Q: The target is a bacterial KaiB domain-containing protein, with this sequence: MNEPSSTTGFEAALRDRAQQAYVLRLYVVGLTPASQRAIMRLREICEQHLAGRYQLEVIDIHLQPELAAEADIIATPTLLRLLPEPVVRIVGDLADNHRVLVGLDLRPDE

The starting binder is a nanobody, numbered sequentially along its chain: QVQLQESGGGLVQPGGSLRLSCAASGTRVRYSALGWYRQAPGKERELVASILTNGDTAYAESVEGRFTISRDNVKNTLYLQMNSLKPEDTAMYYCRDILHGSWGQGTQVTVSS

Modelled complex:
């Protein structure tokens, strides 16, 4: 049974990290099944580790190529962590949760 | 080269309003990621507000409901409308192009009777 409940000890621990806002962009080409799996996996990681303190924008470079050009995106998928500093680029296969967690400066049990 | 210049700071009484502006060059505010930060004396610099390319905004809890971030893509300018100002809002305010890692020089906001 939950002790303390999700409203007490767990939320207090998350508030220590709630001062750190994450701003993320994920660049993909098309909403293919592979892209959708990457998006879903990233959202799961964000909800597990960053609930309530992240913004994620998914950009389809086929539809909005100027956004990719502004960020100098040369391969997809690419995940940008714009905040917190410094900017981090995670290029290529995002199926490896470890690469994503390391790139977001997150630990598996946090 | 991205350059950002803030303006609009000043001295205002509690409950007053100010509008900060950040003129950008070397980047298009429409396609970048932008935010306002502030640094009060003795405190760390903190994110106050950000705006995504689709227009979605986010705010620090301490300013939500009182501050509004916006942008003008024609003038290539980012704004922060600050209403119901409190002494706790006293800080140097900075515009940031988060995508390119550039900062403005800051504009001072002082809320004092």
């Amino acid at each position: 049974m939950n002790e303390p409940s999700s409203t007490t000890g767990f939320e207090a621990a998350l508030r220590d990290r709630a001062q750190q806002a994450y701003v993320l962009r994920l660049y993909v080409v098309g909403l293919t099944p592979a892209s959708q799996r990457a998006i879903m996996r990233l959202r799961e990681i964000c909800e597990q580790h960053l609930a309530g303190r992240y913004q994620l924008e998914v950009i389809d470079i086929h539809l909005q190529p100027e956004l990719a050009a502004e960020a100098d995106i040369i391969a997809t998928p690419t995940l940008l962590r714009l905040l917190p500093e410094p900017v981090v680029r995670i290029v290529g296969d995002l199926a490896d949760n470890h690469r994503v967690l390391v790139g977001l400066d997150l630990r598996p049990d946090e | 080269q991205v350059q950002l210049q803030e303006s609009g700071g000043g001295l205002v009484q509690p409950g007053g309003s100010l509008r900060l502006s950040c003129a950008a060059s070397g980047t298009r505010v429409r396609y970048s990621a932008l935010g306002w930060y502030r640094q009060a004396p003795g405190k760390e610099r903190e994110l106050v507000a950000s705006i995504l390319t689709n227009g979605d905004t986010a705010y620090a809890e301490s300013v939500e409901g009182r501050f509004t971030i916006s942008r003008d893509n024609v003038k290539n300018t980012l704004y922060l409308q600050m209403n119901s100002l409190k002494p706790e809002d006293t800080a140097m305010y900075y515009c940031r192009d988060i995508l390119h890692g550039s900062w403005g020089q800051g504009t001072q906001v002082t809320v004092s009777s």

A: Every structure and outcome here is a model's prediction, and experiments might show something different.

Q: The binder's His100, in CDR3, rests against the target's Glu70 and hydrogen bonds to its backbone. Is His100 to Lys predicted to make the binder stickier?

A: No, less sticky. The model cannot place this design reliably. Lysine's charge should suit a glutamate, but its flexible chain may be a poor substitute for the ring.

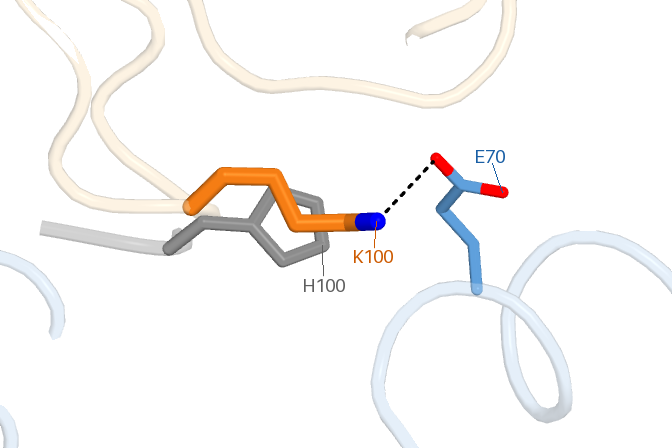
His100 to Lys beside the target's Glu70, with the old side chain gray, the new one orange and target residues blue. The close-ups each come from a single predicted structure, whose polar contacts are dashed; the text goes by what most predictions agree on, which may be fewer bonds.

Q: The binder's Arg96, also in CDR3, lies against the target's Glu85 in a salt bridge. Does Arg96 to Pro help or harm predicted binding?

A: It harms, and the binding position becomes uncertain. Proline cannot form that salt bridge and may also distort the backbone.

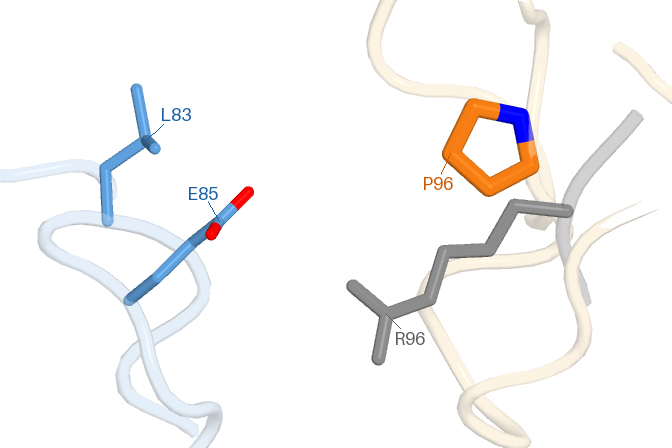
Arg96 to Pro near the target's Leu83 and Glu85.

Q: Is Arg96 to Tyr, at the same salt bridge, a predicted improvement?

A: No, a step backward, again without a dependable pose. Tyrosine is long and can hydrogen bond, so the missing positive charge is a likely cause.

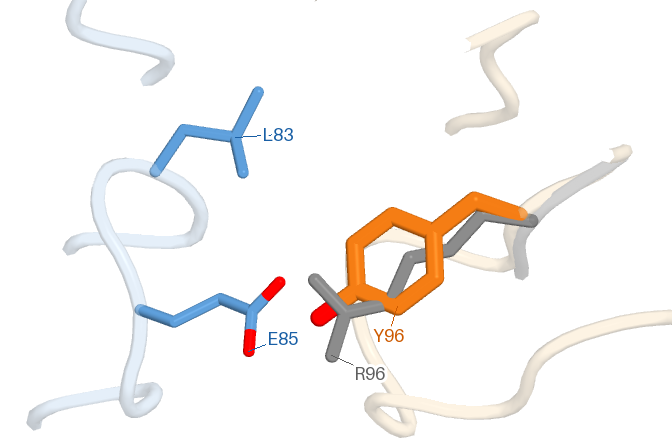
Arg96 to Tyr, overlaid on the earlier pose, near the target's Leu83 and Glu85.

Q: Back at the contact with the target's Glu70, should His100 to Tyr make the binder stickier?

A: No, less sticky in the prediction, with no clear placement. A ring alone seems insufficient, perhaps because tyrosine is larger and holds its polar group elsewhere.

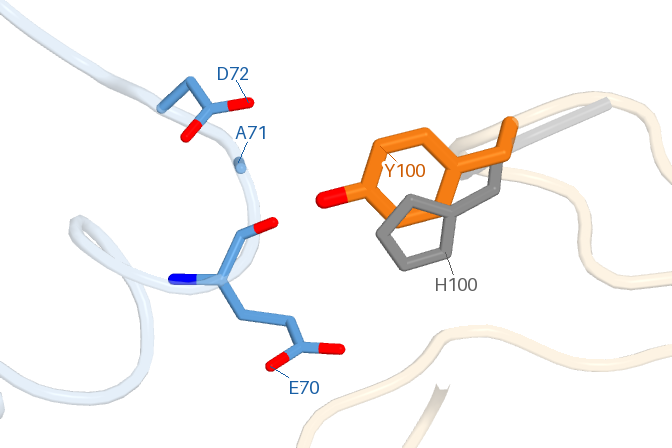
His100 to Tyr, overlaid on the earlier pose, near the target's Glu70, Ala71 and Asp72.

Q: Does His100 to Arg help or harm modelled binding there?

A: It harms, leaving the pose unresolved. Both positive replacements fall short, which suggests that histidine's compact shape and hydrogen bonding matter more than charge. The starting design remains the best so far.

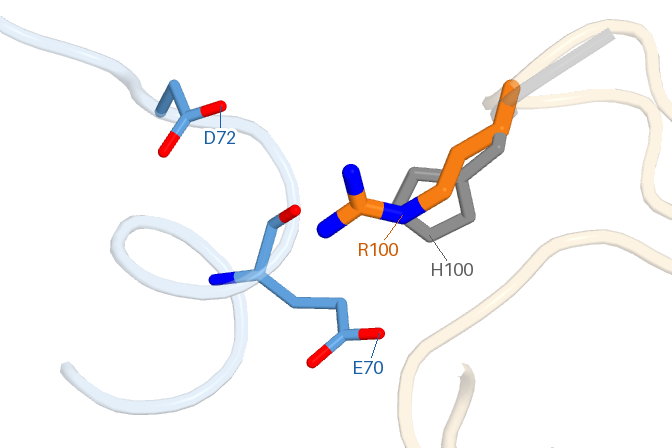
His100 to Arg, overlaid on the earlier pose, near the target's Glu70 and Asp72.

Q: In CDR1, the binder's Ser32 hydrogen bonds through its backbone to the target's Arg25. Is Ser32 to Asp expected to be an improvement?

A: No, a step backward, and no convincing complex emerges. Aspartate might pair with that arginine, but the target's Glu70 is also nearby and could repel it.

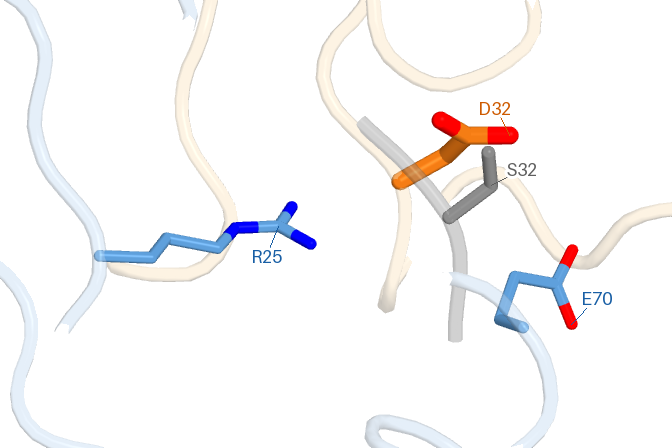
Ser32 to Asp near the target's Arg25 and Glu70.

Q: Would Ser32 to Gln, beside the same arginine, be stickier in the model?

A: No, less sticky, with an uncertain pose. Glutamine is neutral, so charge cannot explain both losses. The position may have room only for a small side chain.

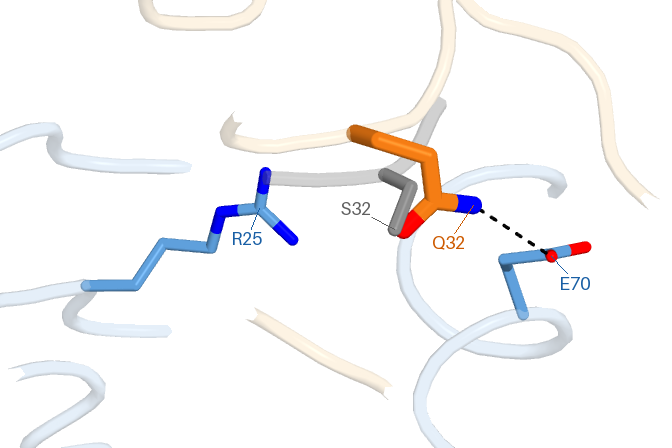
Ser32 to Gln near the target's Arg25 and Glu70.

Q: In CDR3, the binder's Ile98 touches the target's Leu82 and Leu83, while its Leu99 touches the target's Glu70, Ala71 and Leu82. Do Ile98 to Leu and Leu99 to Glu together help or harm predicted binding?

A: They harm, and the model settles on no arrangement. A negative charge between a glutamate and nonpolar residues is a plausible problem, but this design cannot separate the two mutations.

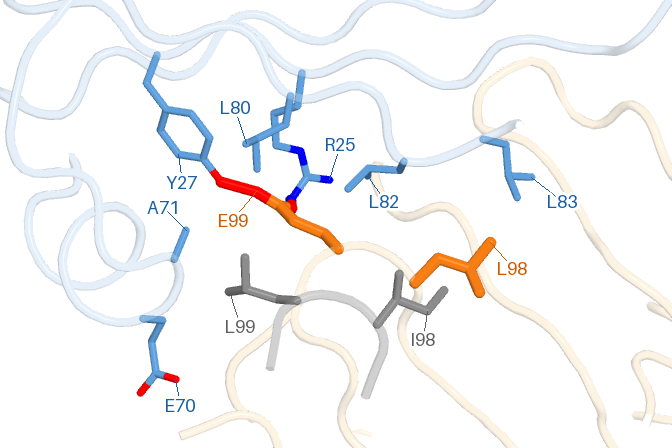
Ile98 to Leu and Leu99 to Glu near the target's Glu70, Ala71, Leu82 and Leu83.

Q: The binder's Ala58, in CDR2, touches the target's Gln55. Is Ala58 to Lys a predicted improvement?

A: Yes, an improvement, and it becomes the best design so far. Lysine rests on the same glutamine. Its longer chain may cover more surface, though no new contact explains the gain.

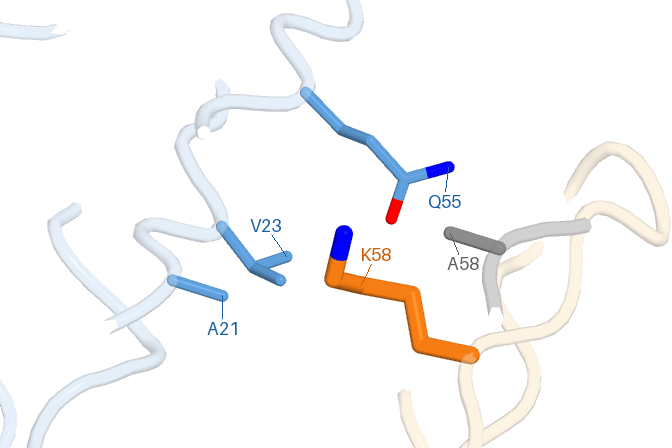
Ala58 to Lys near the target's Ala21, Val23 and Gln55.

Q: With Lys58 kept, the binder's Leu52 sits against the target's Gln55, and its Thr53 against the target's Leu67. Are Leu52 to Trp and Thr53 to Tyr together expected to make it stickier?

A: No, far less sticky, with no trustworthy pose. Two large rings may crowd CDR2 away from the target, although either mutation could be responsible.

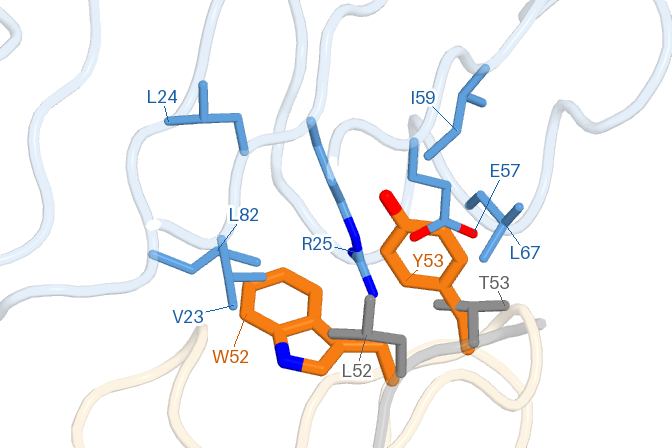
Leu52 to Trp and Thr53 to Tyr, overlaid on the earlier pose, near the target's Arg25, Glu57 and Leu67.

Q: Does Ile98 to Leu alone, against the target's Leu82 and Leu83, help or harm computed binding?

A: It helps, and is carried forward. Leucine keeps both contacts and also reaches the target's Val23, so branching farther from the backbone seems to suit this hydrophobic patch. That points to Glu99 as the trouble in the earlier pair, though that design lacked Lys58.

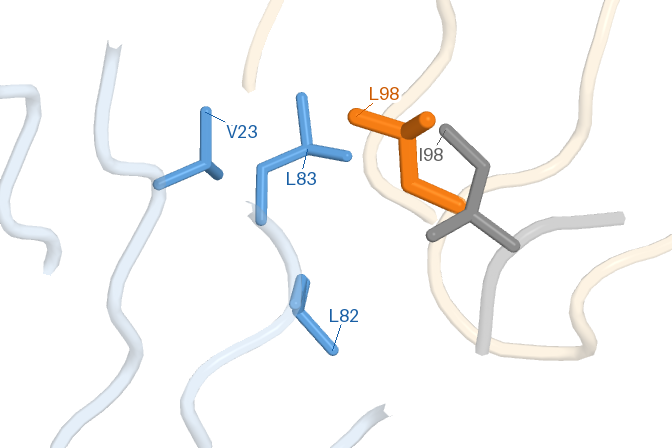
Ile98 to Leu near the target's Val23, Leu82 and Leu83.

Q: Next door, the binder's Leu99 leans on the target's Glu70 and Ala71. Is Leu99 to Val predicted to improve on the best design so far?

A: No, a large step backward, and the placement becomes unreliable. Valine is also nonpolar but shorter, so this spot probably needs leucine's reach as well as its character.

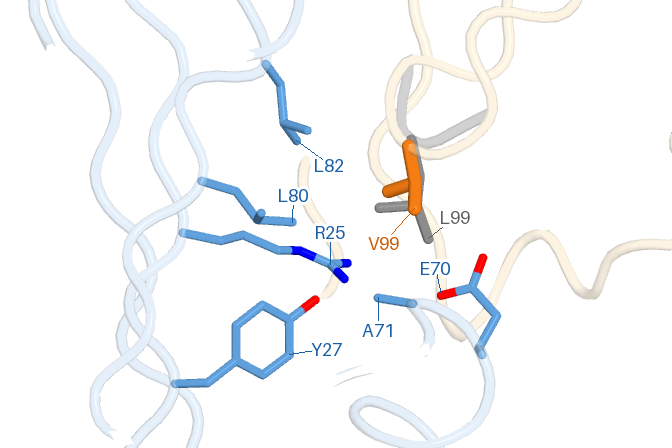
Leu99 to Val near the target's Glu70, Ala71 and Leu82.

Q: The binder's Thr53 now hydrogen bonds to the target's Glu57 through both backbone and side chain, and touches the target's Leu67. Should Thr53 to Ser make it stickier?

A: Yes, stickier by prediction, giving a new best design so far. Both hydrogen bonds survive, while the Leu67 contact goes. Dropping the methyl group may let the hydroxyl sit more comfortably.

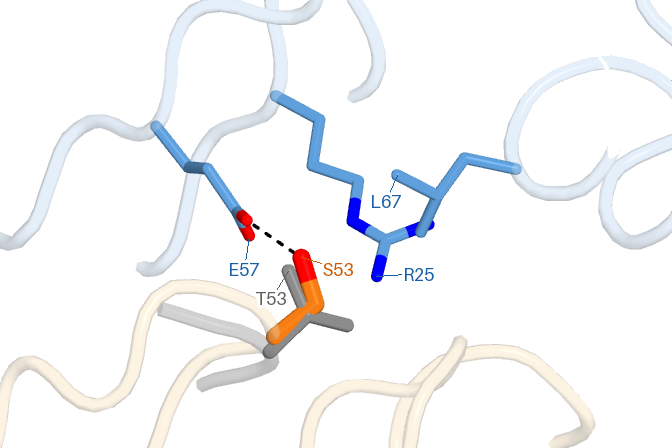
Thr53 to Ser near the target's Arg25, Glu57 and Leu67.

Q: In that design, the binder's Leu52 lies across the target's Gln55 and Glu57. Does Leu52 to Thr help or harm modelled binding?

A: It harms. Threonine still touches Gln55 but no longer Glu57. The binder's Ser32 gains a backbone hydrogen bond to the target's Arg25, which apparently cannot make up for the lost coverage.

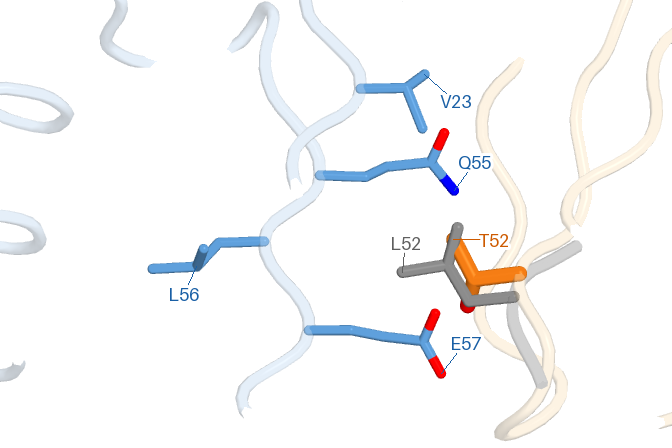
Leu52 to Thr near the target's Val23, Gln55 and Glu57.

Q: The binder's Ser53 makes two hydrogen bonds to the target's Glu57. Is Ser53 to Val an expected improvement?

A: No, a large step backward. Valine keeps the backbone bond and touches the target's Leu67, but the side-chain bond disappears, and the binder's Asn54 stops resting against Glu57. Since valine is shaped like threonine, the missing hydroxyl is the likely cause.

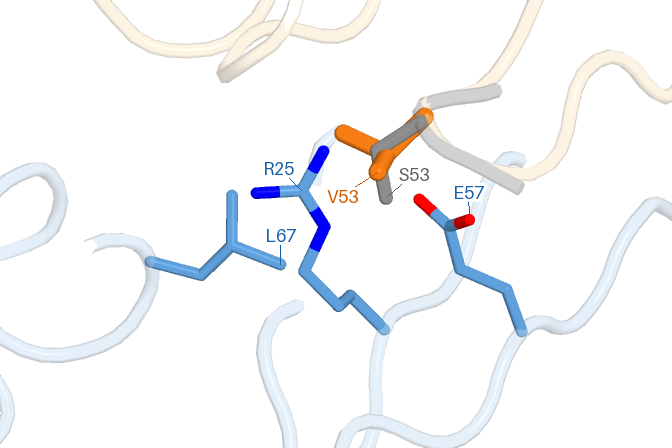
Ser53 to Val near the target's Arg25, Glu57 and Leu67.

Q: The binder's Tyr31 lies on the target's helical Glu66, Leu67 and Glu70, and hydrogen bonds through its backbone to the target's Arg25, which the binder's Ser32 only grazes. Are Tyr31 to Leu and Ser32 to Thr together predicted to make it stickier?

A: Yes, stickier, and both are kept. Leucine preserves all of tyrosine's contacts, threonine still just brushes Arg25, and the binder's Arg30 gains a salt bridge with the target's Glu66. A small shift in the loop may allow that pairing, but neither mutation can be credited alone.

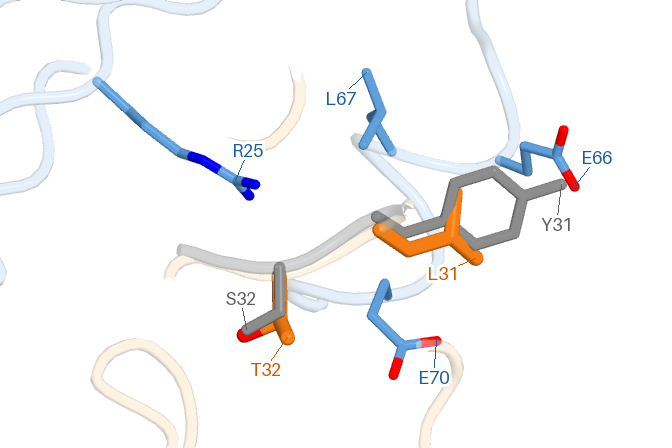
Tyr31 to Leu and Ser32 to Thr near the target's Arg25, Glu66, Leu67 and Glu70.

Q: The binder's Gly26, in CDR1, scarcely meets the target's Glu70, and its Arg96 still pairs with the target's Glu85. Do Gly26 to Arg and Arg96 to Leu together help or harm predicted binding?

A: They harm it greatly, leaving no credible pose. Losing the salt bridge fits the earlier results at position 96, but replacing the glycine could contribute too.

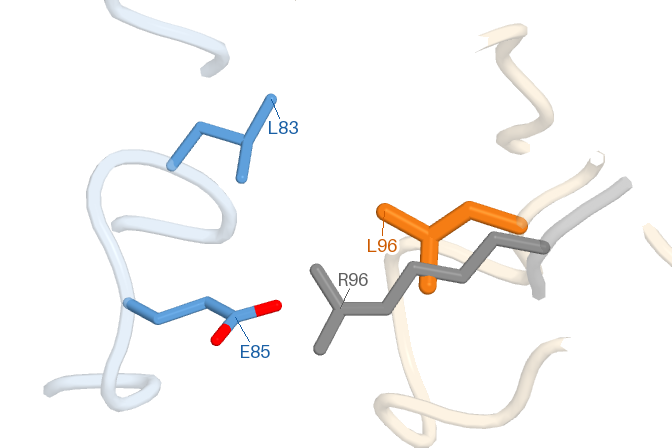
Arg96 to Leu near the target's Leu83 and Glu85.

Q: Returning to the hydrogen bonds with the target's Glu57, is Ser53 to Glu a computed improvement?

A: No, a large step backward. The glutamate forms a salt bridge with the target's Arg25 and touches its Leu67, but sits close to the equally negative Glu57. The binder's Asn54 gains a hydrogen bond to Glu57, and its Leu99 reaches the target's Leu82. However, the binder's Leu31, Ser50 and Leu52 lose their respective interactions with the target's Arg25 (a backbone bond), Gln55 (a hydrogen bond) and Glu57. Repulsion and rearrangement probably outweigh the gains.

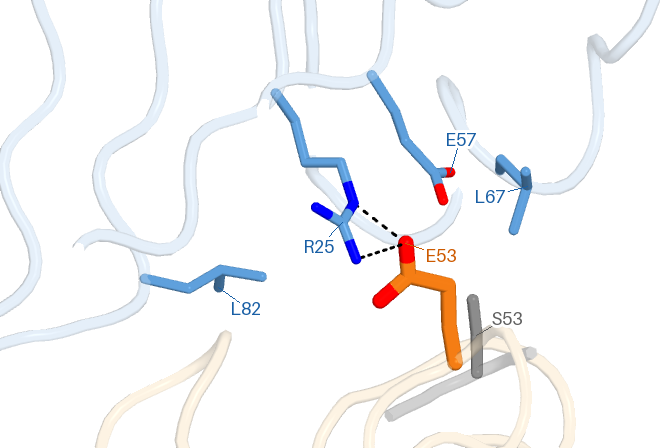
Ser53 to Glu, with the old binder overlaid on the new pose, near the target's Arg25, Glu57, Leu67 and Leu82.

Q: Would Gly26 to Ala, where the binder only skims the target's Glu70, be stickier in the model?

A: No, far less sticky. Alanine makes no lasting target contact. The binder's Thr27 loses its hydrogen bond to the target's Glu70, although its Asp56 gains a backbone bond to the target's Gln55. Glycine may permit a loop shape that other residues disfavor.

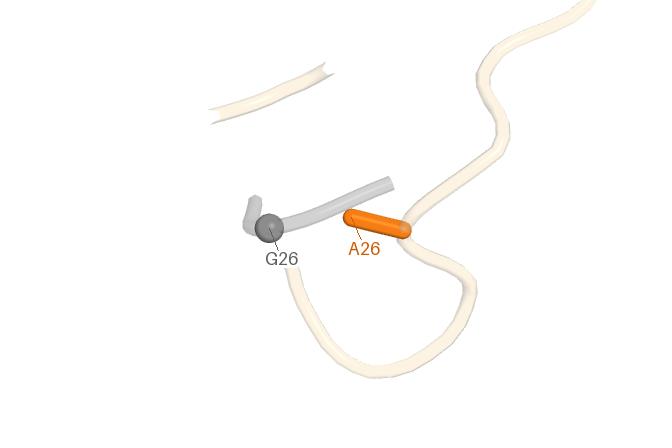
Gly26 to Ala, with no target residue close enough to be drawn.

Q: Which design is best overall?

A: The one combining Tyr31 to Leu, Ser32 to Thr, Thr53 to Ser, Ala58 to Lys and Ile98 to Leu. It is predicted to bind far better than the start, with a confidently modelled interface. Its sequence is: QVQLQESGGGLVQPGGSLRLSCAASGTRVRLTALGWYRQAPGKERELVASILSNGDTKYAESVEGRFTISRDNVKNTLYLQMNSLKPEDTAMYYCRDLLHGSWGQGTQVTVSS

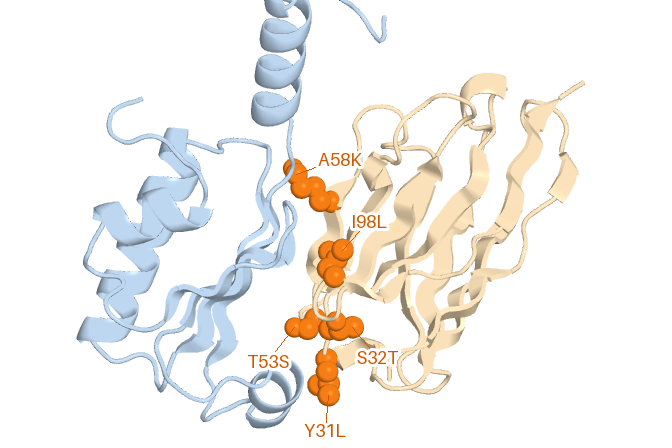
The final complex, with the target pale blue, the binder pale orange and the mutated side chains as orange spheres.

Q: What does this target want from a binder?

A: Along the target's strand, the predictions favor a small hydroxyl side chain at binder position 53, ideally serine, bonding to the target's Glu57. The binder's Leu52 covers the target's Gln55 and Glu57, with its Ser50 and Asn54 adding hydrogen bonds. Lysine suits position 58, where in the final design it touches the target's Arg53 and Gln55 and bonds to the backbone of the target's Gly52.

Against the target's Glu66, Leu67, Glu70 and Ala71, they favor the binder's Leu31, Leu99 and His100 for close fit, with Thr27 and Arg30 as polar partners. They also favor leucine at binder position 98 for the target's Val23, Leu82 and Leu83, and arginine at 96 for its Glu85.

They disfavor replacing the binder's Gly26, Arg96 or His100, shortening Leu52 or Leu99, putting paired bulky rings at 52 and 53, or going beyond serine or threonine at 32. Added acidic side chains fare poorly at 32 and 53, and probably at 99, all of which lie near target glutamates.